Scientist: The surface this nanobody covers is a largely helical, hydrophobic patch with acidic residues alongside, on the translational regulator CsrA from Borreliella burgdorferi.

The target sequence is: MLVLSRKANESIKINSDIEVLILEIKKDAVKIAIKAPENIKIFRSEIYEFIIEENKKSLLKDKHNISKIKSLFNHYFKNEN

The starting nanobody, numbered sequentially along its chain, is: QVQLVESGGGLVQAGGSLRLSCAASGFTLNNAIPAWFRRAPGKEREFVAAIYSPTGSTFYTDSVKGRFTISRDHAKNTVSLQMNSLRPEDTAVYYCATLDLLTQRSYWGQGTRVTVSA

In silico complex, binder last:
């Protein structure tokens, strides 16, 4: 496991074609940009987990699904709507 | 430019019905999670209902199950909330929201007021 420290406007390169850029750092959130080829799929982790769970339908309704849905609509930065 | 515009709010007596509608522009609801939230006076915004467009799965908070139905019209790019058997505690500003699965951003409408009188 590689652990790095980065300031705002610094980046990380992964191979030759992926770059993670730190755009803005707040007390409780970080805004990042990820540049990658189209075949590299990039998801927020909670959206990815929700998609996987929905595609593997469950017989039991789980109240955690409602909480997960609510968390997908959280806002950390004004310009993100 | 992404936009969500709600309509259909108003004043209704307890036991009555209303249908809220939300028109989306600038993106498609096909690859999205449309949802309705509401905020009653002096309370935090709470989740009401959502639909996961790719499979059509629906989700409802417990207090509205059996009374509210979320649906979407693919051709019109709209999402609706049919509200039946309304109670005074359903009084709130109702917000349309959508998580666009392509951009992974959520978008919010300005809200439509629903008042349920006893």
């Amino acid at each position: 496991m590689l652990v790095l420290s980065r300031k705002a406007n610094e980046s990380i390169k992964i191979n030759s074609d992926i770059e993670v850029l730190i755009l803005e750092i707040k007390k409780d959130a970080v805004k990042i940009a990820i540049k990658a080829p189209e075949n590299i799929k990039i998801f927020r982790s909670e959206i990815y987990e929700f998609i996987i769970e929905e595609n593997k339908k469950s017989l039991l309704k789980d109240k955690h699904n409602i909480s997960k849905i609510k968390s997908l609509f959280n806002h950390y930065f004004k310009n993100e709507n | 430019q992404v936009q969500l515009v709600e309509s259909g709010g108003g004043l209704v007596q307890a036991g009555g019905s209303l249908r809220l509608s939300c028109a989306a522009s600038g993106f498609t609801l096909n690859n999205a999670i449309p949802a309705w939230f509401r905020r009653a006076p002096g309370k935090e915004r709470e989740f009401v209902a959502a639909i996961y467009s790719p499979t059509g799965s629906t989700f409802y908070t417990d207090s509205v199950k059996g009374r509210f139905t979320i649906s979407r019209d693919h051709a019109k790019n709209t999402v609706s909330l049919q509200m039946n058997s309304l109670r005074p505690e359903d009084t709130a500003v109702y917000y349309c929201a959508t998580l666009d699965l392509l951009t992974q951003r959520s978008y919010w409408g300005q809200g439509t007021r629903v008042t349920v009188s006893a």

Colleague: Every structure and effect we discuss comes from a structure prediction model, with no binding measurements behind it. Each mutant is compared with its parent, the best design up to that point.

Scientist: Take L99A, Q104L and S106I in CDR3. Leu99 rests against target Ile47, Leu72 and Phe73, and Ser106 also meets Phe73. Gln104 hydrogen-bonds to the target backbone at Ile42 and Arg44 and touches Phe43 and Ile47. Does this mutant bind less or more avidly than the parent?

Colleague: Less avidly, by prediction, and it finds no reliable placement. Leucine cannot make glutamine's side-chain hydrogen bonds, but any of these swaps could be responsible.

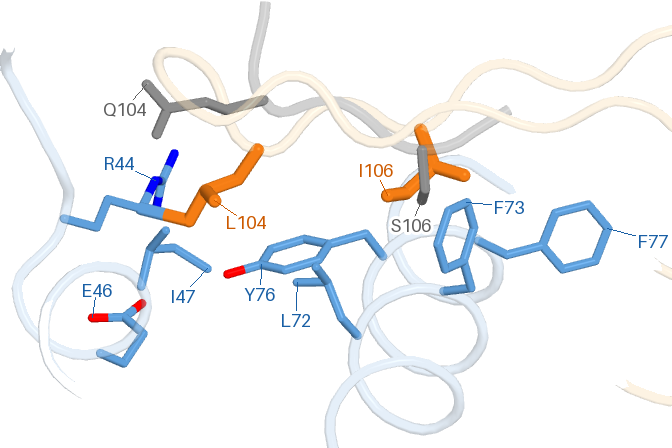
Q104L and S106I, with old side chains gray, new ones orange, and target residues including Arg44, Ile47 and Phe73 blue. These views use one predicted model apiece and draw its polar contacts as dashes; only those that persist from model to model count as bonds in the text.

Scientist: Phe59 in CDR2 touches target Phe50, Glu54, Asn65 and Ile69, while Leu99 sits against target Ile47, Leu72 and Phe73. Is the binder improved by F59Y with L99W?

Colleague: It appears not; predicted binding worsens. No trustworthy complex emerges. Tryptophan may crowd leucine's space, though the tyrosine hydroxyl could also matter.

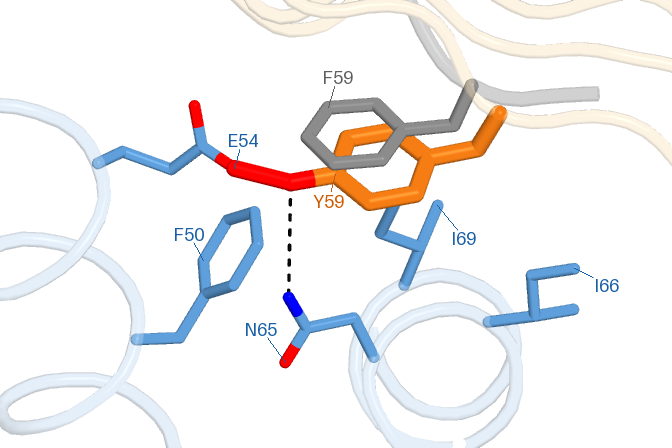
F59Y beside target Phe50, Glu54, Asn65 and Ile69.

Scientist: Ser57 in CDR2 hydrogen-bonds to target Glu54. Tell me what S57R does to affinity.

Colleague: It raises predicted affinity slightly, making this the parent. Arg57 forms salt bridges with target Glu54 and Asp62, while binder Phe59 loses touch with Glu54. A long, positive side chain plausibly suits this acidic edge.

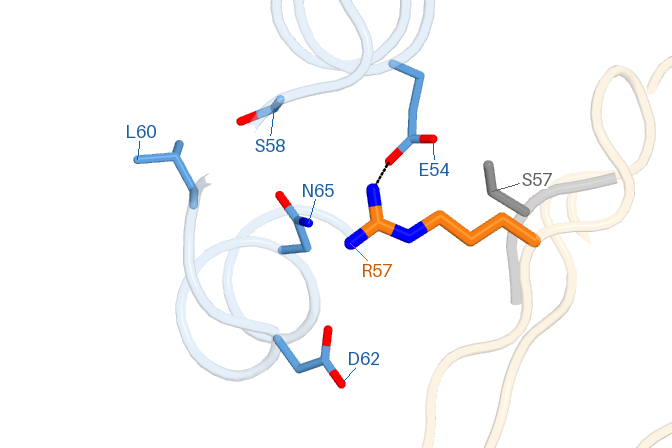
S57R near target Glu54 and Asp62.

Scientist: Ala32 and Pro34 in CDR1 make no consistent target contact. Do A32V and P34L, with R57S removing that bridging arginine, reduce affinity?

Colleague: Yes, they reduce it in the model, and the binding position is uncertain. Losing the salt bridges may contribute, but this mutant cannot separate that from the CDR1 changes.

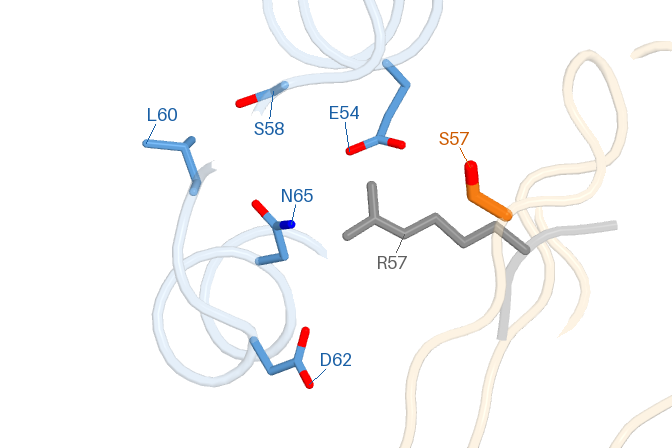
R57S near target Glu54 and Asp62.

Scientist: Gln104 holds the target backbone at Ile42 and Arg44, and Ser106 touches target Phe73. Briefly: Q104R plus S106A, and binding?

Colleague: The pair is predicted to impair it, leaving no dependable arrangement to inspect. Arginine's side chain donates hydrogen bonds but cannot accept them as glutamine's does, so it may match that backbone poorly. The share due to S106A is unknown.

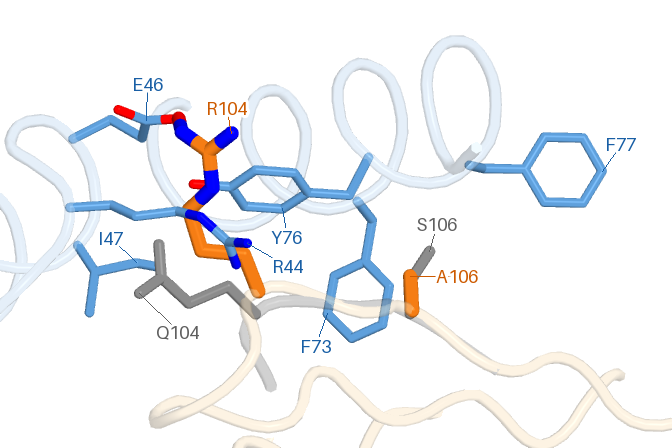
Q104R and S106A near target Arg44, Ile47 and Phe73, with the old binder overlaid on the new pose.

Scientist: Ala97 in CDR3 lies against target Phe73. Would A97M hurt how the binder sticks?

Colleague: Yes, it's predicted to hurt. The mutant has no convincing fit. Alanine probably leaves room for the target's aromatic ring, and methionine would compete for that space.

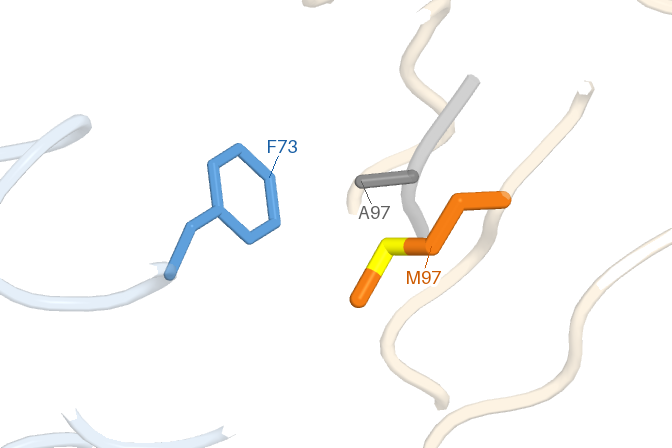
A97M beside target Phe73.

Scientist: L99A alone trims the leucine that meets target Ile47, Leu72 and Phe73. Does it bind less or more avidly than the parent?

Colleague: Less avidly, the model says, with no settled placement. Here the loss belongs to a single swap, and alanine is probably too short to reach across those hydrophobic side chains.

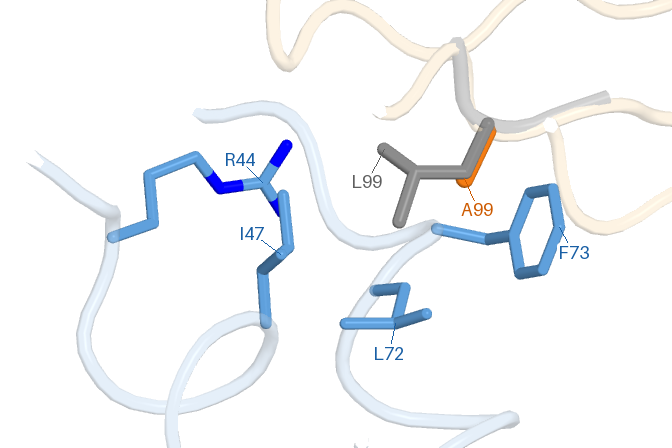
L99A among target Ile47, Leu72 and Phe73.

Scientist: Thr98 in CDR3 only grazes target Phe73. Is the binder improved by T98I?

Colleague: It appears not; predicted binding hardly changes, so the parent stays. Ile98 still just brushes the ring. Binder Phe37 gains contact with target Lys70, and binder Arg45 and Ser106 gain hydrogen bonds to target Asn81 and His75, respectively. Extra contacts need not make a better design.

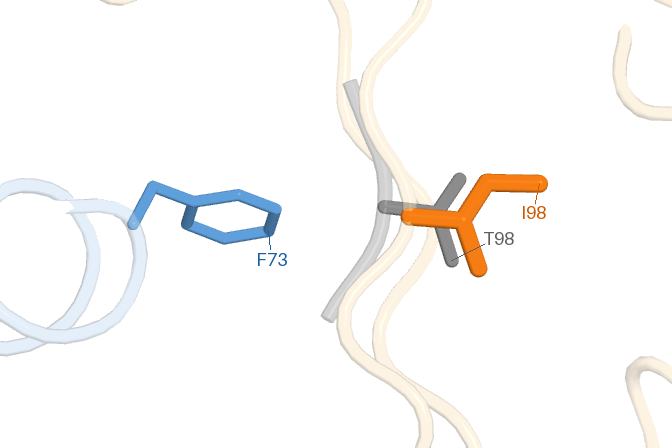
T98I near target Phe73.

Scientist: Arg57 pairs with target Glu54 and Asp62, and Thr98 skims target Phe73. Tell me what R57Y with T98Y does to affinity.

Colleague: It lowers computed affinity slightly. Tyr57 leans on target His64 in place of the salt bridges, Tyr98 remains peripheral, and binder Phe59 loses target Phe50 and Asn65 amid other shifts. The missing positive charge is a plausible cause, though it isn't isolated.

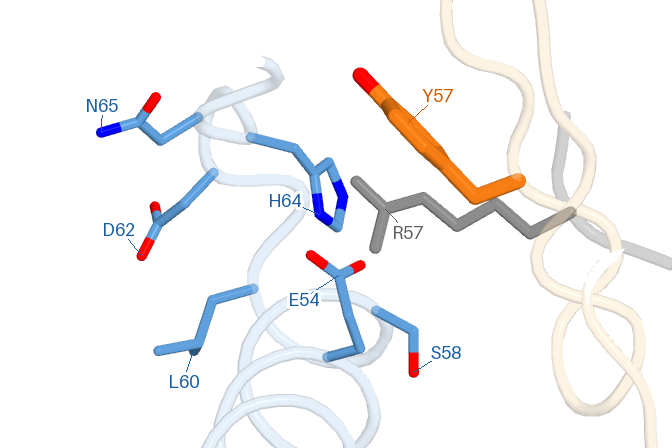
R57Y near target Glu54, Asp62 and His64.

Scientist: Thr55 in CDR2 grazes target Glu54, Phe59 touches target Phe50, Asn65 and Ile69, and Leu101 in CDR3 brushes target Ile47 and Ile51. Do T55S, F59W and L101V together reduce affinity?

Colleague: No, they raise it slightly in the prediction, and all three carry forward. Trp59 lies against target Phe50, Glu54 and Ile69, while Ser55 and Val101 make only glancing contact. The broader ring may cover this patch better, but the credit belongs to the set.

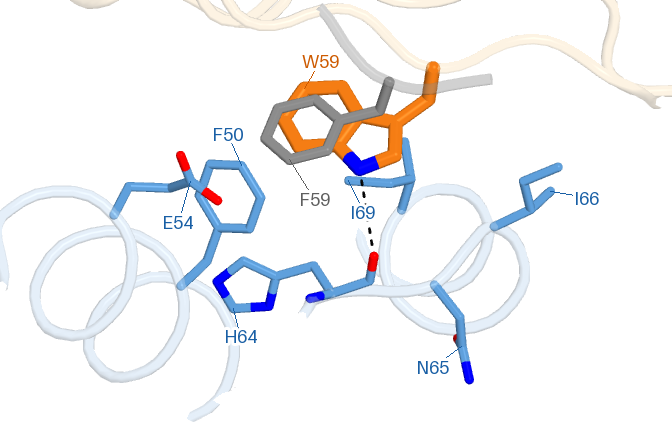
F59W beside target Phe50, Glu54 and Ile69.

Scientist: Asn30 in CDR1 has no lasting contact with the target. Briefly: N30S and binding?

Colleague: Essentially no predicted effect, so Asn30 stays. Serine also stays clear of the target, which may explain the indifference. Contacts appear elsewhere, including a salt bridge from binder Lys65 to target Asp62, without evident benefit.

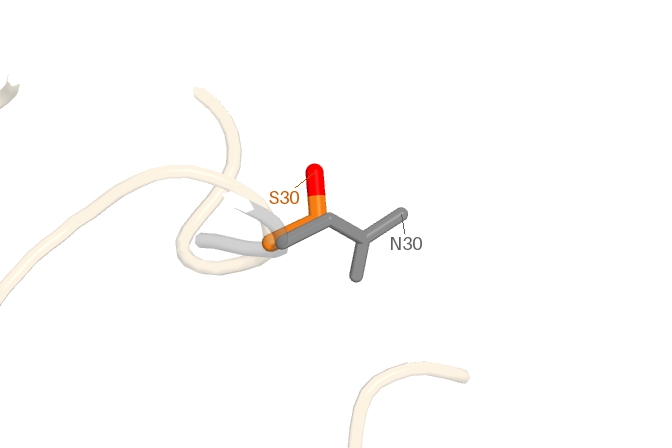
N30S, with no target residue close enough to draw.

Scientist: Tyr52 in CDR2 presses against target Phe50 and Glu54. Would Y52V hurt how the binder sticks?

Colleague: Yes, it's expected to hurt. Val52 still touches both residues, but binder Trp59 loses them, and new contacts from binder Ser55 and Arg57 to target Glu54 apparently don't compensate. The tyrosine ring may help organize its neighbours' packing.

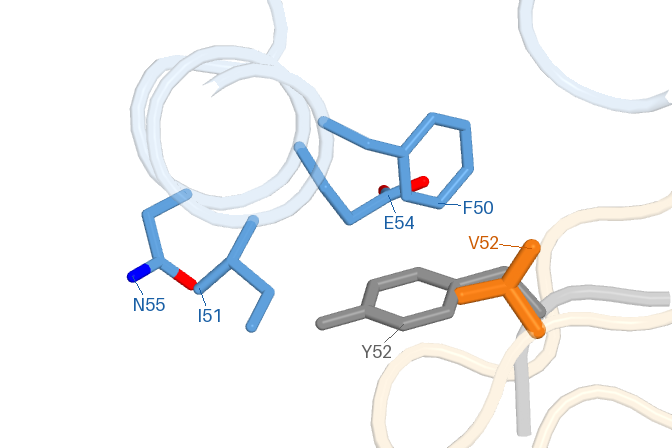
Y52V beside target Phe50 and Glu54.

Scientist: Y52I replaces that same ring on target Phe50 and Glu54, and L99I alters the leucine on target Ile47, Leu72 and Phe73. Does the double mutant bind less or more avidly?

Colleague: Far less avidly, as modelled, and its contacts can't be read with confidence. Isoleucine lacks tyrosine's flat ring and branches closer to the backbone than leucine. Either change could spoil the fit despite being hydrophobic.

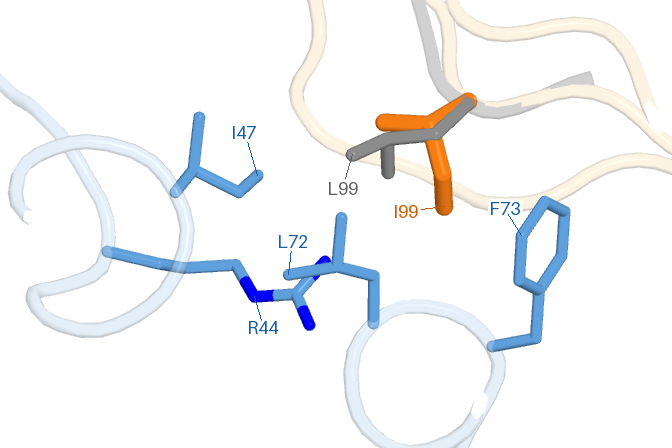
L99I among target Ile47, Leu72 and Phe73.

Scientist: Return to binder Ala32 and Pro34, neither in regular contact with the target. Is the binder improved by A32V and P34L with Arg57 retained?

Colleague: It appears so; predicted binding improves, and this becomes the parent. Neither new residue engages the target, but binder Ile33 gains target Phe73 and binder Val101 gains target Phe50. Gln104 loses its main-chain bond to target Arg44, and Ser106 its contact with target Phe73. CDR1 may be settling differently around Ile33. The pair's earlier loss could reflect the accompanying R57S or the different parent.

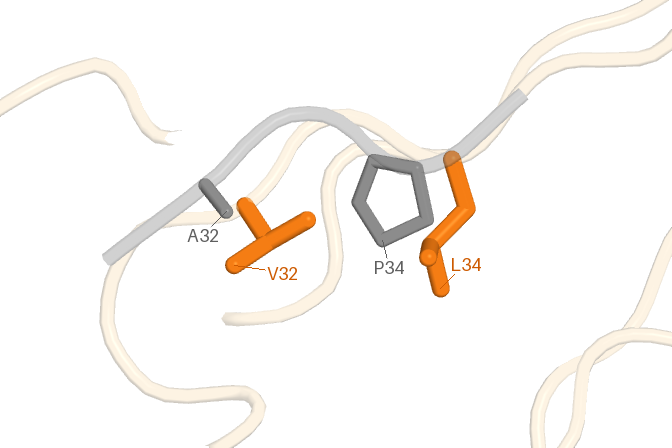
A32V and P34L, with no target residue near enough to show.

Scientist: Trp59 now rests on target Phe50 and Ile69, and the Gln104 side chain still holds the target backbone at Ile42 and Arg44. Does W59F with Q104P reduce affinity?

Colleague: Yes, predicted affinity falls sharply, and no credible complex remains. Earlier parents tolerate Phe59, so suspicion falls on proline, which lacks the side-chain amide and constrains the loop. That remains an inference from a double swap.

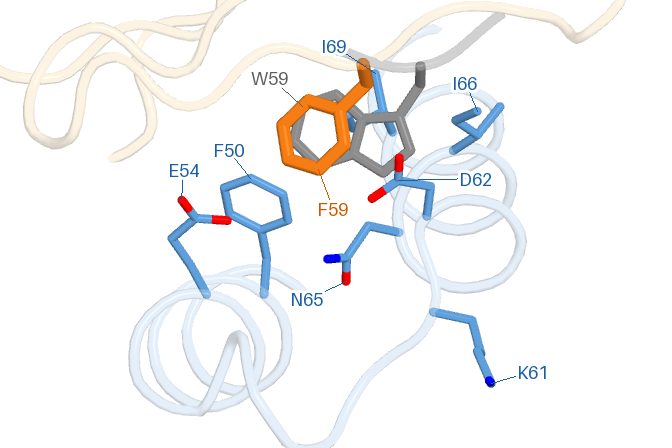
W59F near target Phe50, Ile66 and Ile69.

Scientist: Leu29 in CDR1 makes no persistent target contact. Tell me, does L29F reduce affinity?

Colleague: No, it raises modelled affinity, and the swap is kept. Phe29 doesn't engage the target either, so the contacts don't explain the gain. The ring might support CDR1 from within the nanobody.

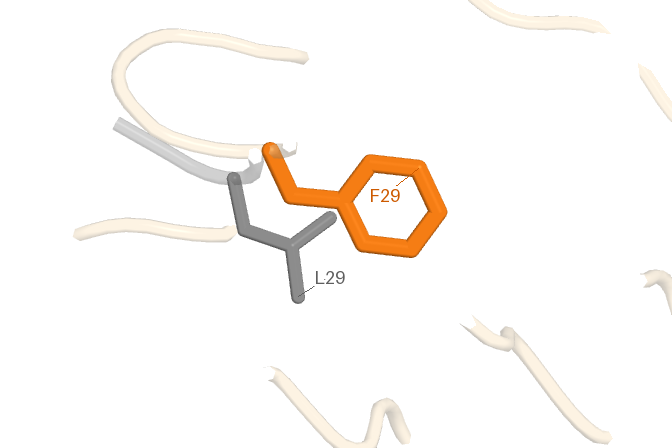
L29F, with no target residue within drawing distance.

Scientist: Back to Tyr52, against target Phe50 and Glu54. Briefly: Y52L and binding?

Colleague: It greatly impairs predicted binding, and the binder has no reliable position. Together with the valine result, this suggests that an aliphatic side chain cannot stand in for tyrosine, whether the ring or its hydroxyl matters more.

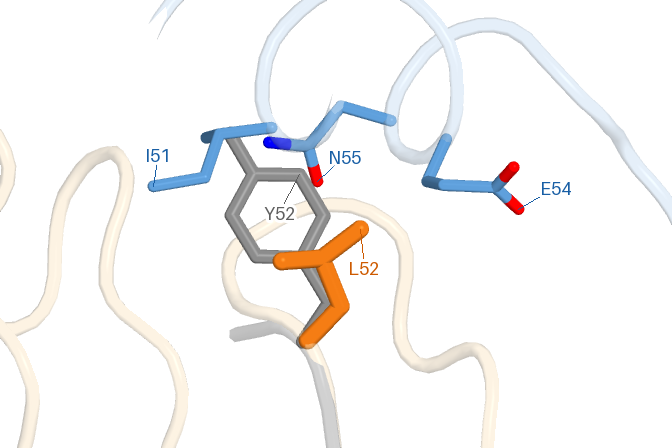
Y52L near target Ile51, Glu54 and Asn55, with the old binder overlaid on the new pose.

Scientist: Which design is best overall?

Colleague: The one carrying L29F, A32V, P34L, T55S, S57R, F59W and L101V. It is predicted to be far better than the start, with moderate confidence in its interface.

Its sequence is: QVQLVESGGGLVQAGGSLRLSCAASGFTFNNVILAWFRRAPGKEREFVAAIYSPSGRTWYTDSVKGRFTISRDHAKNTVSLQMNSLRPEDTAVYYCATLDVLTQRSYWGQGTRVTVSA

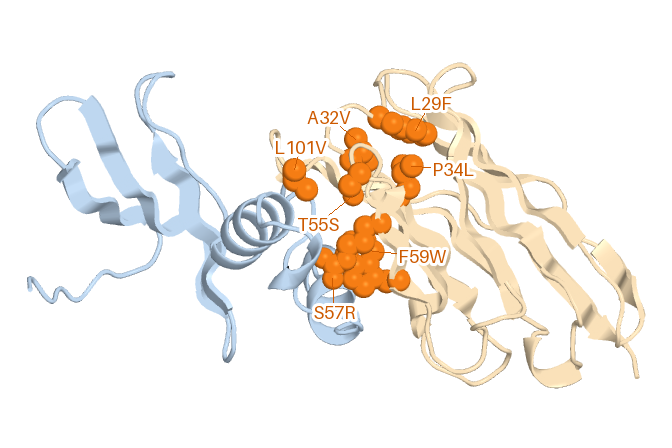
The whole final complex, with the target pale blue, the binder pale orange, and side chains that differ from the start as orange spheres.

Scientist: So what does this target want from a binder?

Colleague: The predictions favor a close hydrophobic fit around target Phe73, supplied by binder Ile33, Ala35, Phe37, Ala97, Leu99 and Trp108. Position 97 does better small, and 99 does best as leucine. On the patch around target Phe50 and Ile69, they favor tyrosine at 52 and an aromatic ring at 59, with framework Phe47 covering target Ile66 and Ile69.

At the polar edges, they lean toward Arg57 facing target Glu54 and Asp62, and Gln104 bonding to the target backbone, although 104 never changes alone. Behind the interface, they favor Phe29 and the Val32 and Leu34 pair, perhaps as support for CDR1. They argue against an aliphatic residue at 52, methionine's bulk at 97 and shortening 99, and, less certainly, against reshaping that leucine or giving up the amide at 104.